# Substitutions in a minibinder against RsmD

The target was 16S rRNA (guanine(966)-N(2))-methyltransferase RsmD from an Acholeplasmataceae bacterium.

Target sequence: MRIIAGRNKSRLLETLPGLNTRPMLDAKKEAVFNVMGQFFDGGIVLDLFGGSGALSLEALSRGCSFSYIVEQSQDAFRIISRNVNSLGEESRVRLLNMDYQQALRIFQREGLKFDYVFLDPPFRMKILADIIDFLLSNKMINEGGFIVCQYLLENYQPQETEQLKIVKKYNFKRSELTIYRFGNY

Starting binder: DDAVLLREVPSELLLAIAAIIERELLAAGQLGPFDRRFVRQARSGEPMTRLDLRHYVLFLKFSHPDVFREVRRVRRRFGVVDPAVDADDN

Structure prediction before any mutation:
């Protein structure tokens, strides 16, 4: 898997051993950034279920200023750490090896606000509504920010609110990816 | 140290940084949305933590190195240093 655009374009990322093919993951990244933007002039990223760090590191390469990456799995955490190191992005990343709920409480206490939020939890977990409610209730999303979430169709139904609008939905086999935009409309 | 990062930045320092940002980036036509958000907050009187400042000055370091260095000199005069940002390798 590789960085598609920006200062780290074409750099290779290590992934966990498995059946996620590079073409599908690259297509997902391209689809997300086609909606959010090709390049950014700053912005704070949250990747609450880091995996390989692919989305966060892509966003940084395209001009986001800083990323918080959370990953509970030690094996995935080490892969993210190596990818961050390989790209020389250590000063732009805070990588946390912990449960997402613990991380959210830390970020709330620290008064953090995010511009780009990636939520790709393990498909069995029915937690997206709770996470989004937490972020909105605690005012942790900046005006004009995006929330990108992926889920199994049976586990989550995306909903618009006064402050949260669906910009795009994509179908990937048995899953959906929804991109929300946050704002005071 | 995480506790240090939650401390508020002195308002006088924030205003001094905002003045530098507007003078240097506005004149060059390079004042972007992230810069404008920082300037608005600095002038609003809303509190800004050292962590908030770190996010902005890291952006500045990579986007406008000359402006970053000027901002670093002002921050040093106020005793607001950040080793994660201010490592001297220039």
């Amino acid at each position: 898997m590789r960085i598609i655009a920006g200062r780290n374009k074409s750099r290779l990322l290590e992934t966990l051993p498995g059946l996620n093919t590079r073409p599908m993951l690259d297509a997902k990244k391209e689809a997300v950034f086609n909606v959010m933007g090709q390049f950014f002039d700053g912005g704070i990223v949250l990747d609450l279920f880091g995996g390989s760090g692919a989305l966060s590191l892509e966003a940084l390469s395209r001009g986001c200023s800083f990323s918080y990456i959370v990953e509970q799995s030690q094996d995935a955490f080490r892969i993210i750490s190596r990818n961050v190191n390989s790209l020389g992005e250590e000063s732009r990343v805070r990588l946390l090896n912990m449960d997402y709920q613990q991380a959210l409480r830390i970020f709330q206490r620290e008064g953090l606000k995010f511009d780009y939020v990636f939520l790709d939890p393990p498909f069995r977990m029915k937690i997206l509504a709770d996470i989004i409610d937490f972020l909105l209730s605690n005012k942790m999303i900046n005006e004009g920010g995006f929330i990108v979430c992926q889920y199994l169709l049976e586990n989550y139904q995306p909903q618009e609110t006064e402050q949260l609008k669906i910009v795009k939905k994509y179908n990937f086999k048995r899953s959906e990816l929804t991109i929300y935009r946050f704002g005071n409309y | 140290d995480d506790a240090v990062l939650l401390r508020e930045v002195p308002s006088e320092l924030l205003l001094a940084i905002a003045a530098i940002i507007e003078r240097e980036l506005l004149a060059a036509g390079q004042l972007g949305p992230f810069d404008r958000r920082f300037v608005r907050q600095a002038r609003s009187g809303e509190p800004m933590t050292r962590l908030d400042l770190r996010h902005y000055v890291l952006f500045l370091k990579f986007s406008h190195p000359d402006v970053f260095r000027e901002v670093r000199r002002v921050r040093r005069r106020f005793g607001v240093v950040d080793p994660a940002v201010d490592a001297d390798d220039n």

All structures and changes in binding were computed, and none was checked by measurement.

## Round 1: A28->S and Y56->R

Per the model, binding fell relative to the starting design. Neither A28 (binder helix 2) nor Y56 (helix 4) had steadily touched the target, yet the variant could not be placed reliably. The contacts did not explain this, and the starting binder remained the working design.

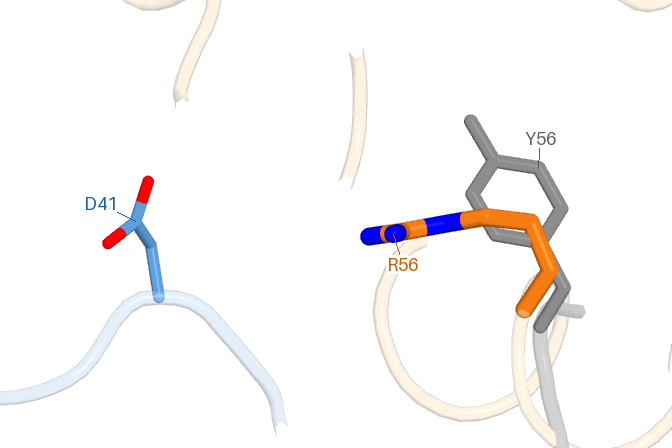
Y56->R near target D41, with the old side chain gray, the new one orange and target residues blue. These views use one predicted model apiece and draw its polar contacts as dashes; a bond that most other predictions lack is treated as absent in the text.

## Round 2: R37->E and L51->I

This pair seemed to hurt predicted binding and was dropped. Binder R37, on helix 3, had formed a salt bridge with target D115, while L51, on helix 4, lay against target L112. The new pose was uncertain. Facing aspartate with glutamate plausibly caused repulsion, though isoleucine's different branching may also have mattered.

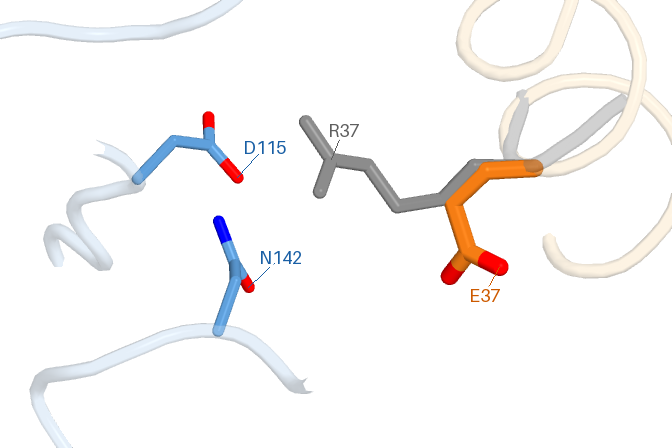
R37->E with target D115 and N142, overlaid on the earlier pose.

## Round 3: L6->M and F59->Y

After these substitutions, predicted affinity was lower. Binder L6, on helix 1, had rested against target E110, and F59, on helix 4, against the target's D41–G42 loop. Both changes were conservative, but no dependable pose emerged to show which mattered. Neither was kept.

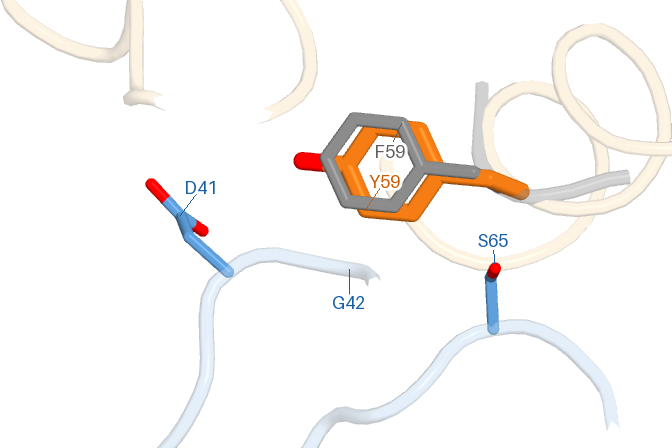
F59->Y with target D41, G42 and S65.

## Round 4: D2->K and L51->I

With this pair applied, binding was expected to go down, so it was discarded. Binder D2 had bridged to target R94 while sitting near the like-charged E110. Lysine would swap that attraction and repulsion, but the complex was too uncertain to tell. Both L51->I variants had now lost ground, though neither isolated it.

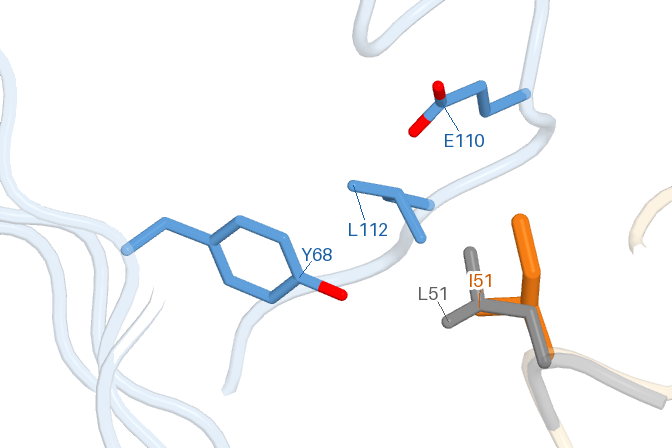
L51->I with target Y68, E110 and L112.

## Round 5: L6->E and F34->G

The model's call was weaker binding, and the working design stood. No clear pose formed. Glutamate at binder position 6 risked repelling target E110, while glycine removed the helix 3 ring that had covered target G42. Either could have been responsible.

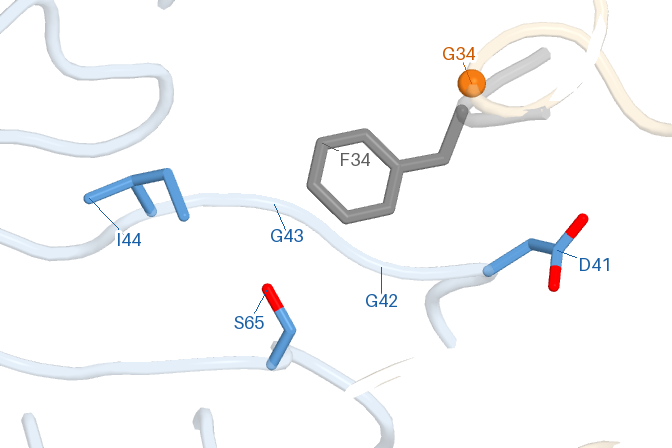
F34->G with target D41, G42, G43, I44 and S65, overlaid on the earlier pose.

## Round 6: D52->Q and L58->T

Per the model, binding moved upward, and this became the working design. On binder helix 4, D52 had lacked a steady partner, whereas Q52 grazed target G111. L58 had touched target F66 and S91, and the smaller T58 touched F66 and R92. Binder F34 also gained target I44. Removing a negative charge near target E110 or placing a polar side chain beside the R92 loop might have helped.

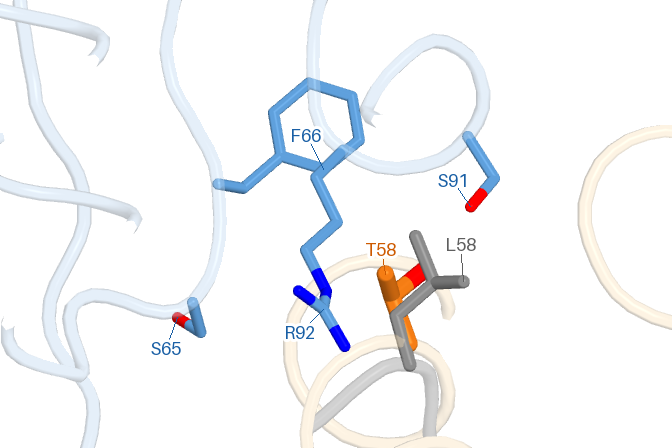
L58->T with target S65, F66, S91 and R92.

## Round 7: H55->N and A84->L

This pair seemed to hurt predicted binding badly and was rejected. Binder H55, on helix 4, had nestled against target strand residues I44, F66 and Y68, hydrogen bonding to Y68. Loop residue A84 had only brushed target S91. The variant found no reliable placement, perhaps because asparagine could not replace histidine's ring.

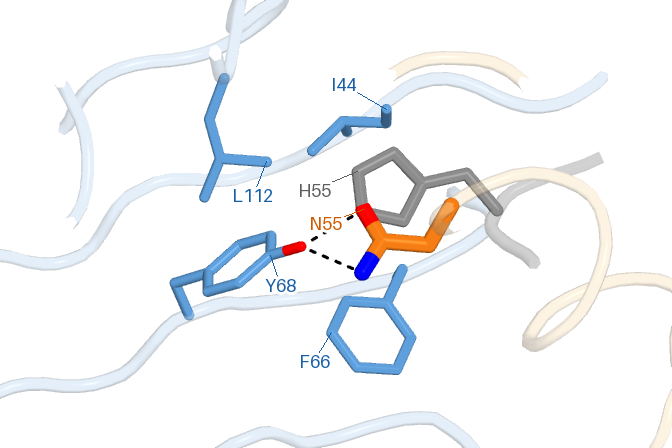
H55->N with target I44, F66, Y68 and L112.

## Round 8: F59->Y and F62->P

After these substitutions, predicted affinity was much higher, and both were carried forward. Binder Y59 kept phenylalanine's contacts with target D41 and G42 but not S65. P62 only skimmed target R92, which F62 had leaned on.

Elsewhere, binder L6 and L51 eased away from target E110, L51 gained target F66, Y68 and R94, and binder D35 no longer sat near the like-charged target D41. Proline may have reshaped helix 4 and reseated the binder. F59->Y had fared worse in round 3, but with a different partner and background, so the credit stayed shared.

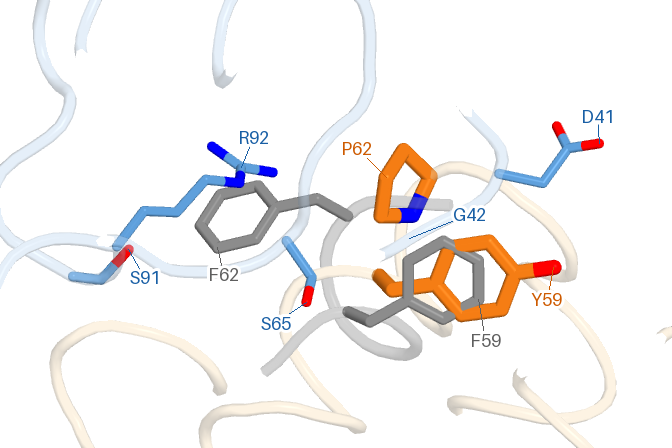
F59->Y and F62->P with target D41, G42, S65, S91 and R92.

## Round 9: A16->R and R77->E

With this pair applied, binding was expected to stay about flat. These positions, on binder helices 2 and 5, had no lasting target contact before or after, which probably explained the tolerance for new charges. Neither was adopted.

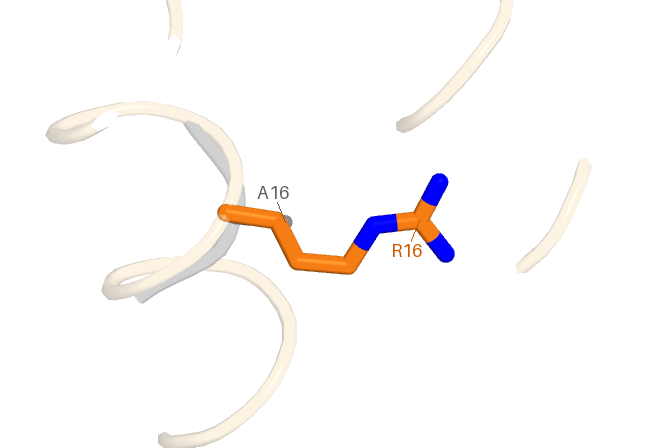
A16->R, with no target residue close enough to draw.

## Round 10: T58->L and S63->T

The call was a large drop in predicted binding, so the working design stood. In that design, binder T58 hydrogen bonded to the target's S65 backbone, and both touched R92 and bonded to it through its own backbone. L58 met only target F66. Binder F34 shifted from target I44 and S65 toward D41 and D115, and L51 lost F66. Position 63 stayed clear of the target throughout.

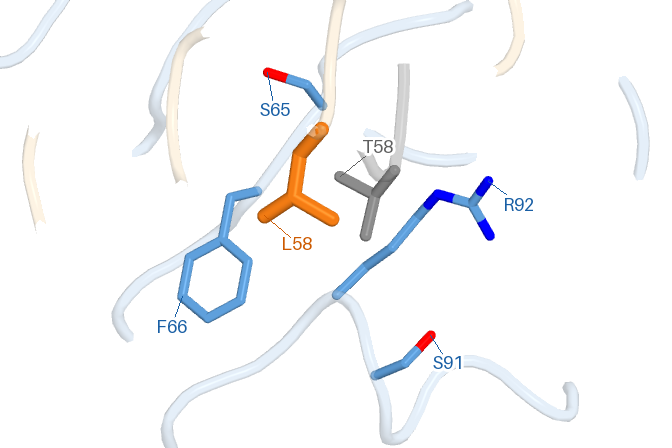
T58->L with target S65, F66, S91 and R92.

## Round 11: L26->E and T58->L

Per the model, binding hardly moved, and the pair was not kept. Position 26, on binder helix 2, stayed away from the target. This time L58 touched target F66 and R92 and retained the backbone hydrogen bond to R92. Binder L51 lost target R94, and Q52 lost a hydrogen bond to the target's E110 backbone. Threonine's bond to S65 thus looked dispensable in this setting.

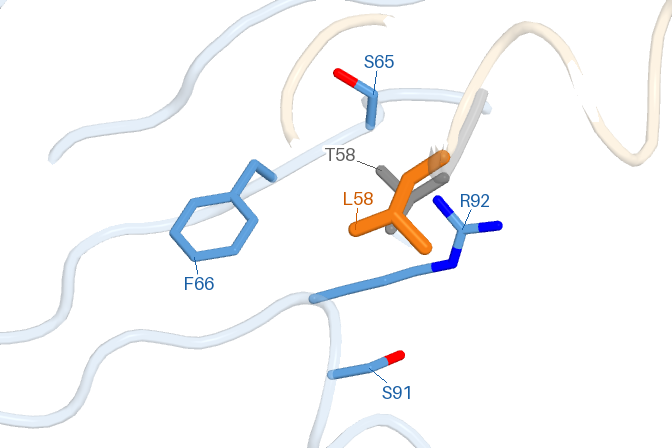
T58->L with target S65, F66, S91 and R92.

## Round 12: L6->F and Y59->L

This pair seemed to hurt predicted binding severely and was dropped. Binder L6 had been marginal at target E110, whereas Y59 covered target D41 and G42. The pose became unreliable. Leucine may have fitted that loop less well than a flat ring, or the bulkier F6 may have interfered.

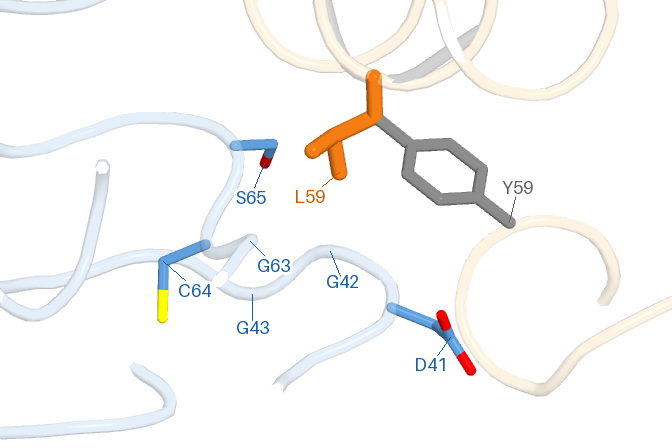
Y59->L with target D41, G42, G43, G63, C64 and S65, overlaid on the earlier pose.

## Round 13: Q30->K and T58->L

After these substitutions, predicted affinity was much lower, and neither was retained. Binder loop position 30 had no steady contact either way. L58 again touched only target F66. Binder L51 slid from target F66 and Y68 toward E110 and L112, and F34 lost I44. Across the three T58->L variants, both large losses coincided with losing target R92, suggesting that leucine was tolerated only when that contact and the surrounding fit survived.

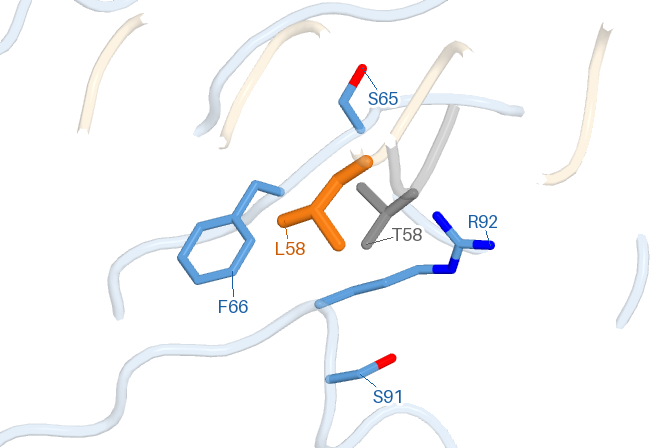
T58->L with target S65, F66, S91 and R92.

## Round 14: F34->H and Y59->Q

With this pair applied, binding was expected to fall sharply, so it was discarded. Binder F34 had spanned target G42, G43, I44 and S65, while Y59 covered D41 and G42. Glycines leave backbone exposed for broad rings to lie against, and the smaller, more polar replacements probably covered it poorly. No trustworthy pose remained.

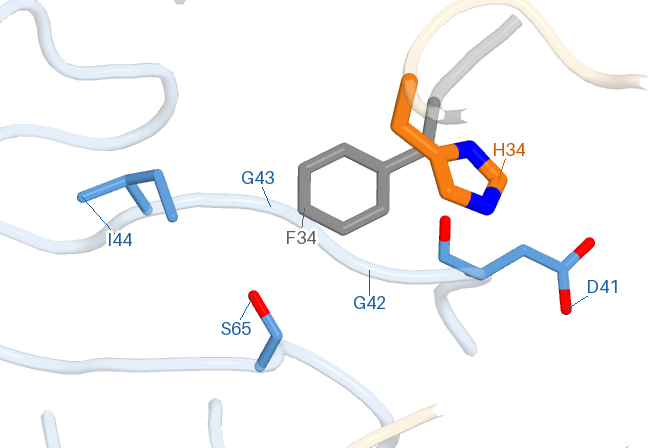
F34->H with target D41, G42, G43, I44 and S65, overlaid on the earlier pose.

## Round 15: Q52->G and A84->G

The call was essentially unchanged predicted binding, and the working design stayed. Binder G52 gave up glutamine's hydrogen bond to the target's E110 backbone and its contact with L112. G84 brushed target S91 as alanine had. Q52's contacts therefore appeared to contribute little.

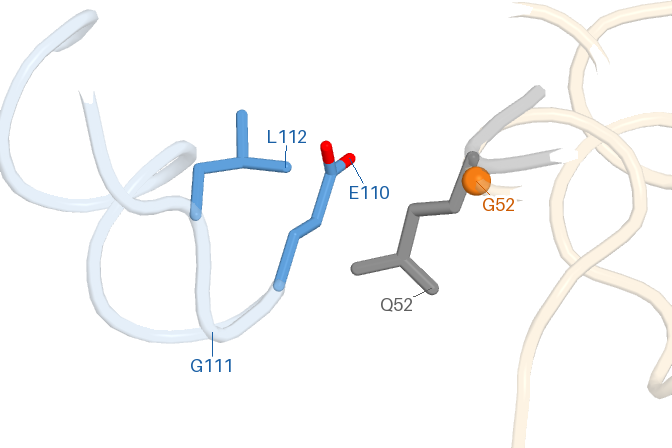
Q52->G with target E110, G111 and L112.

## Round 16: R37->D and V85->Y

Per the model, binding moved far downward, and the pair was rejected. Binder R37 had paired with target D115 and touched N142, while loop residue V85 only grazed target S91. The variant could not be positioned reliably. As in round 2, an acid facing D115 was the likely problem, though tyrosine's added bulk could not be excluded.

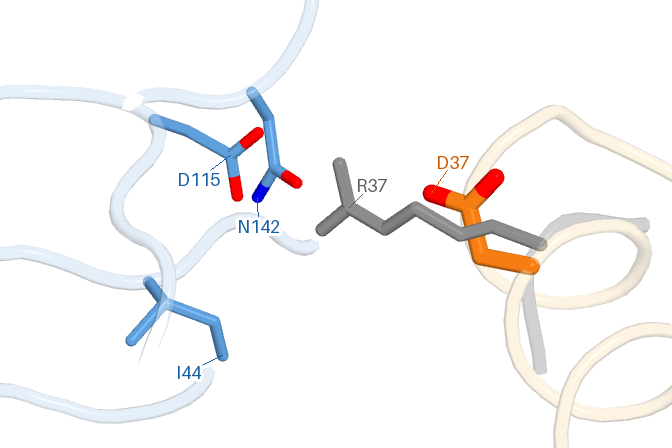
R37->D with target I44, D115 and N142, overlaid on the earlier pose.

## Round 17: R54->L and H55->I

This pair seemed to hurt predicted binding heavily and was not kept. On binder helix 4, R54 had lain against target F66. H55 had touched target I44, F66 and Y68, hydrogen bonding to Y68 and, through backbone, to S65. The new pose was unresolved. Isoleucine offered neither a ring nor a polar group, so hydrophobicity alone was probably insufficient here.

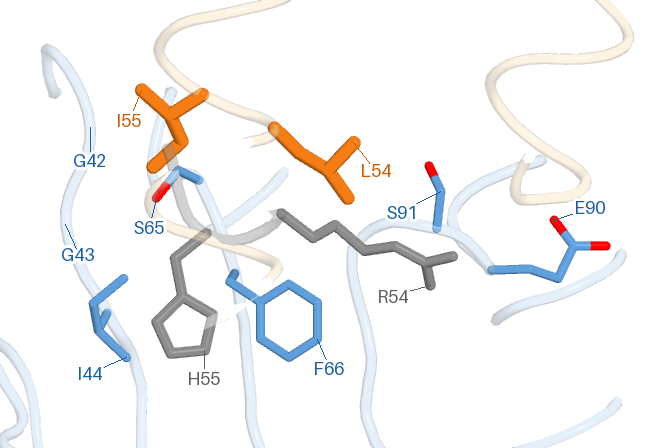
R54->L and H55->I with target G42, G43, I44, S65, F66, E90 and S91, overlaid on the earlier pose.

## What the predictions favored

The best design came from round 8 and carried D52->Q, L58->T, F59->Y and F62->P. It was predicted to bind far better than the start, with a confidently modelled interface.

Final binder: DDAVLLREVPSELLLAIAAIIERELLAAGQLGPFDRRFVRQARSGEPMTRLQLRHYVTYLKPSHPDVFREVRRVRRRFGVVDPAVDADDN

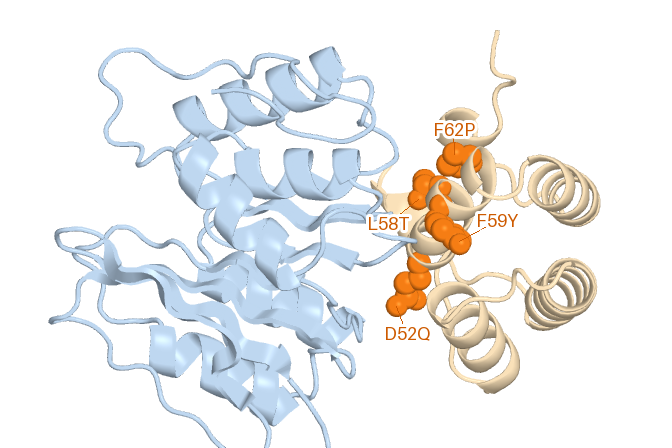
The final complex, with the target pale blue, the binder pale orange and side chains that differ from the start as orange spheres.

Every substitution came in a pair, so these preferences were inferences. Binder helices 3 and 4 carried the interface. The predictions favored histidine at 55, combining a ring with hydrogen bonding against the target's I44/F66/Y68 patch, flanked by L51 and R54. They favored aromatic rings at 34 and 59 over the target's glycine loop, and arginine at 37 opposite target D115. Small, polar threonine at 58 held target R92 more dependably than leucine, and proline at 62 worked alongside Y59. Position 52 tolerated even glycine.

The predictions argued against acids at 37, smaller or more polar replacements for F34, nonaromatic residues at 55 or 59, and changes that pulled L51 off target F66 or position 58 away from target R92.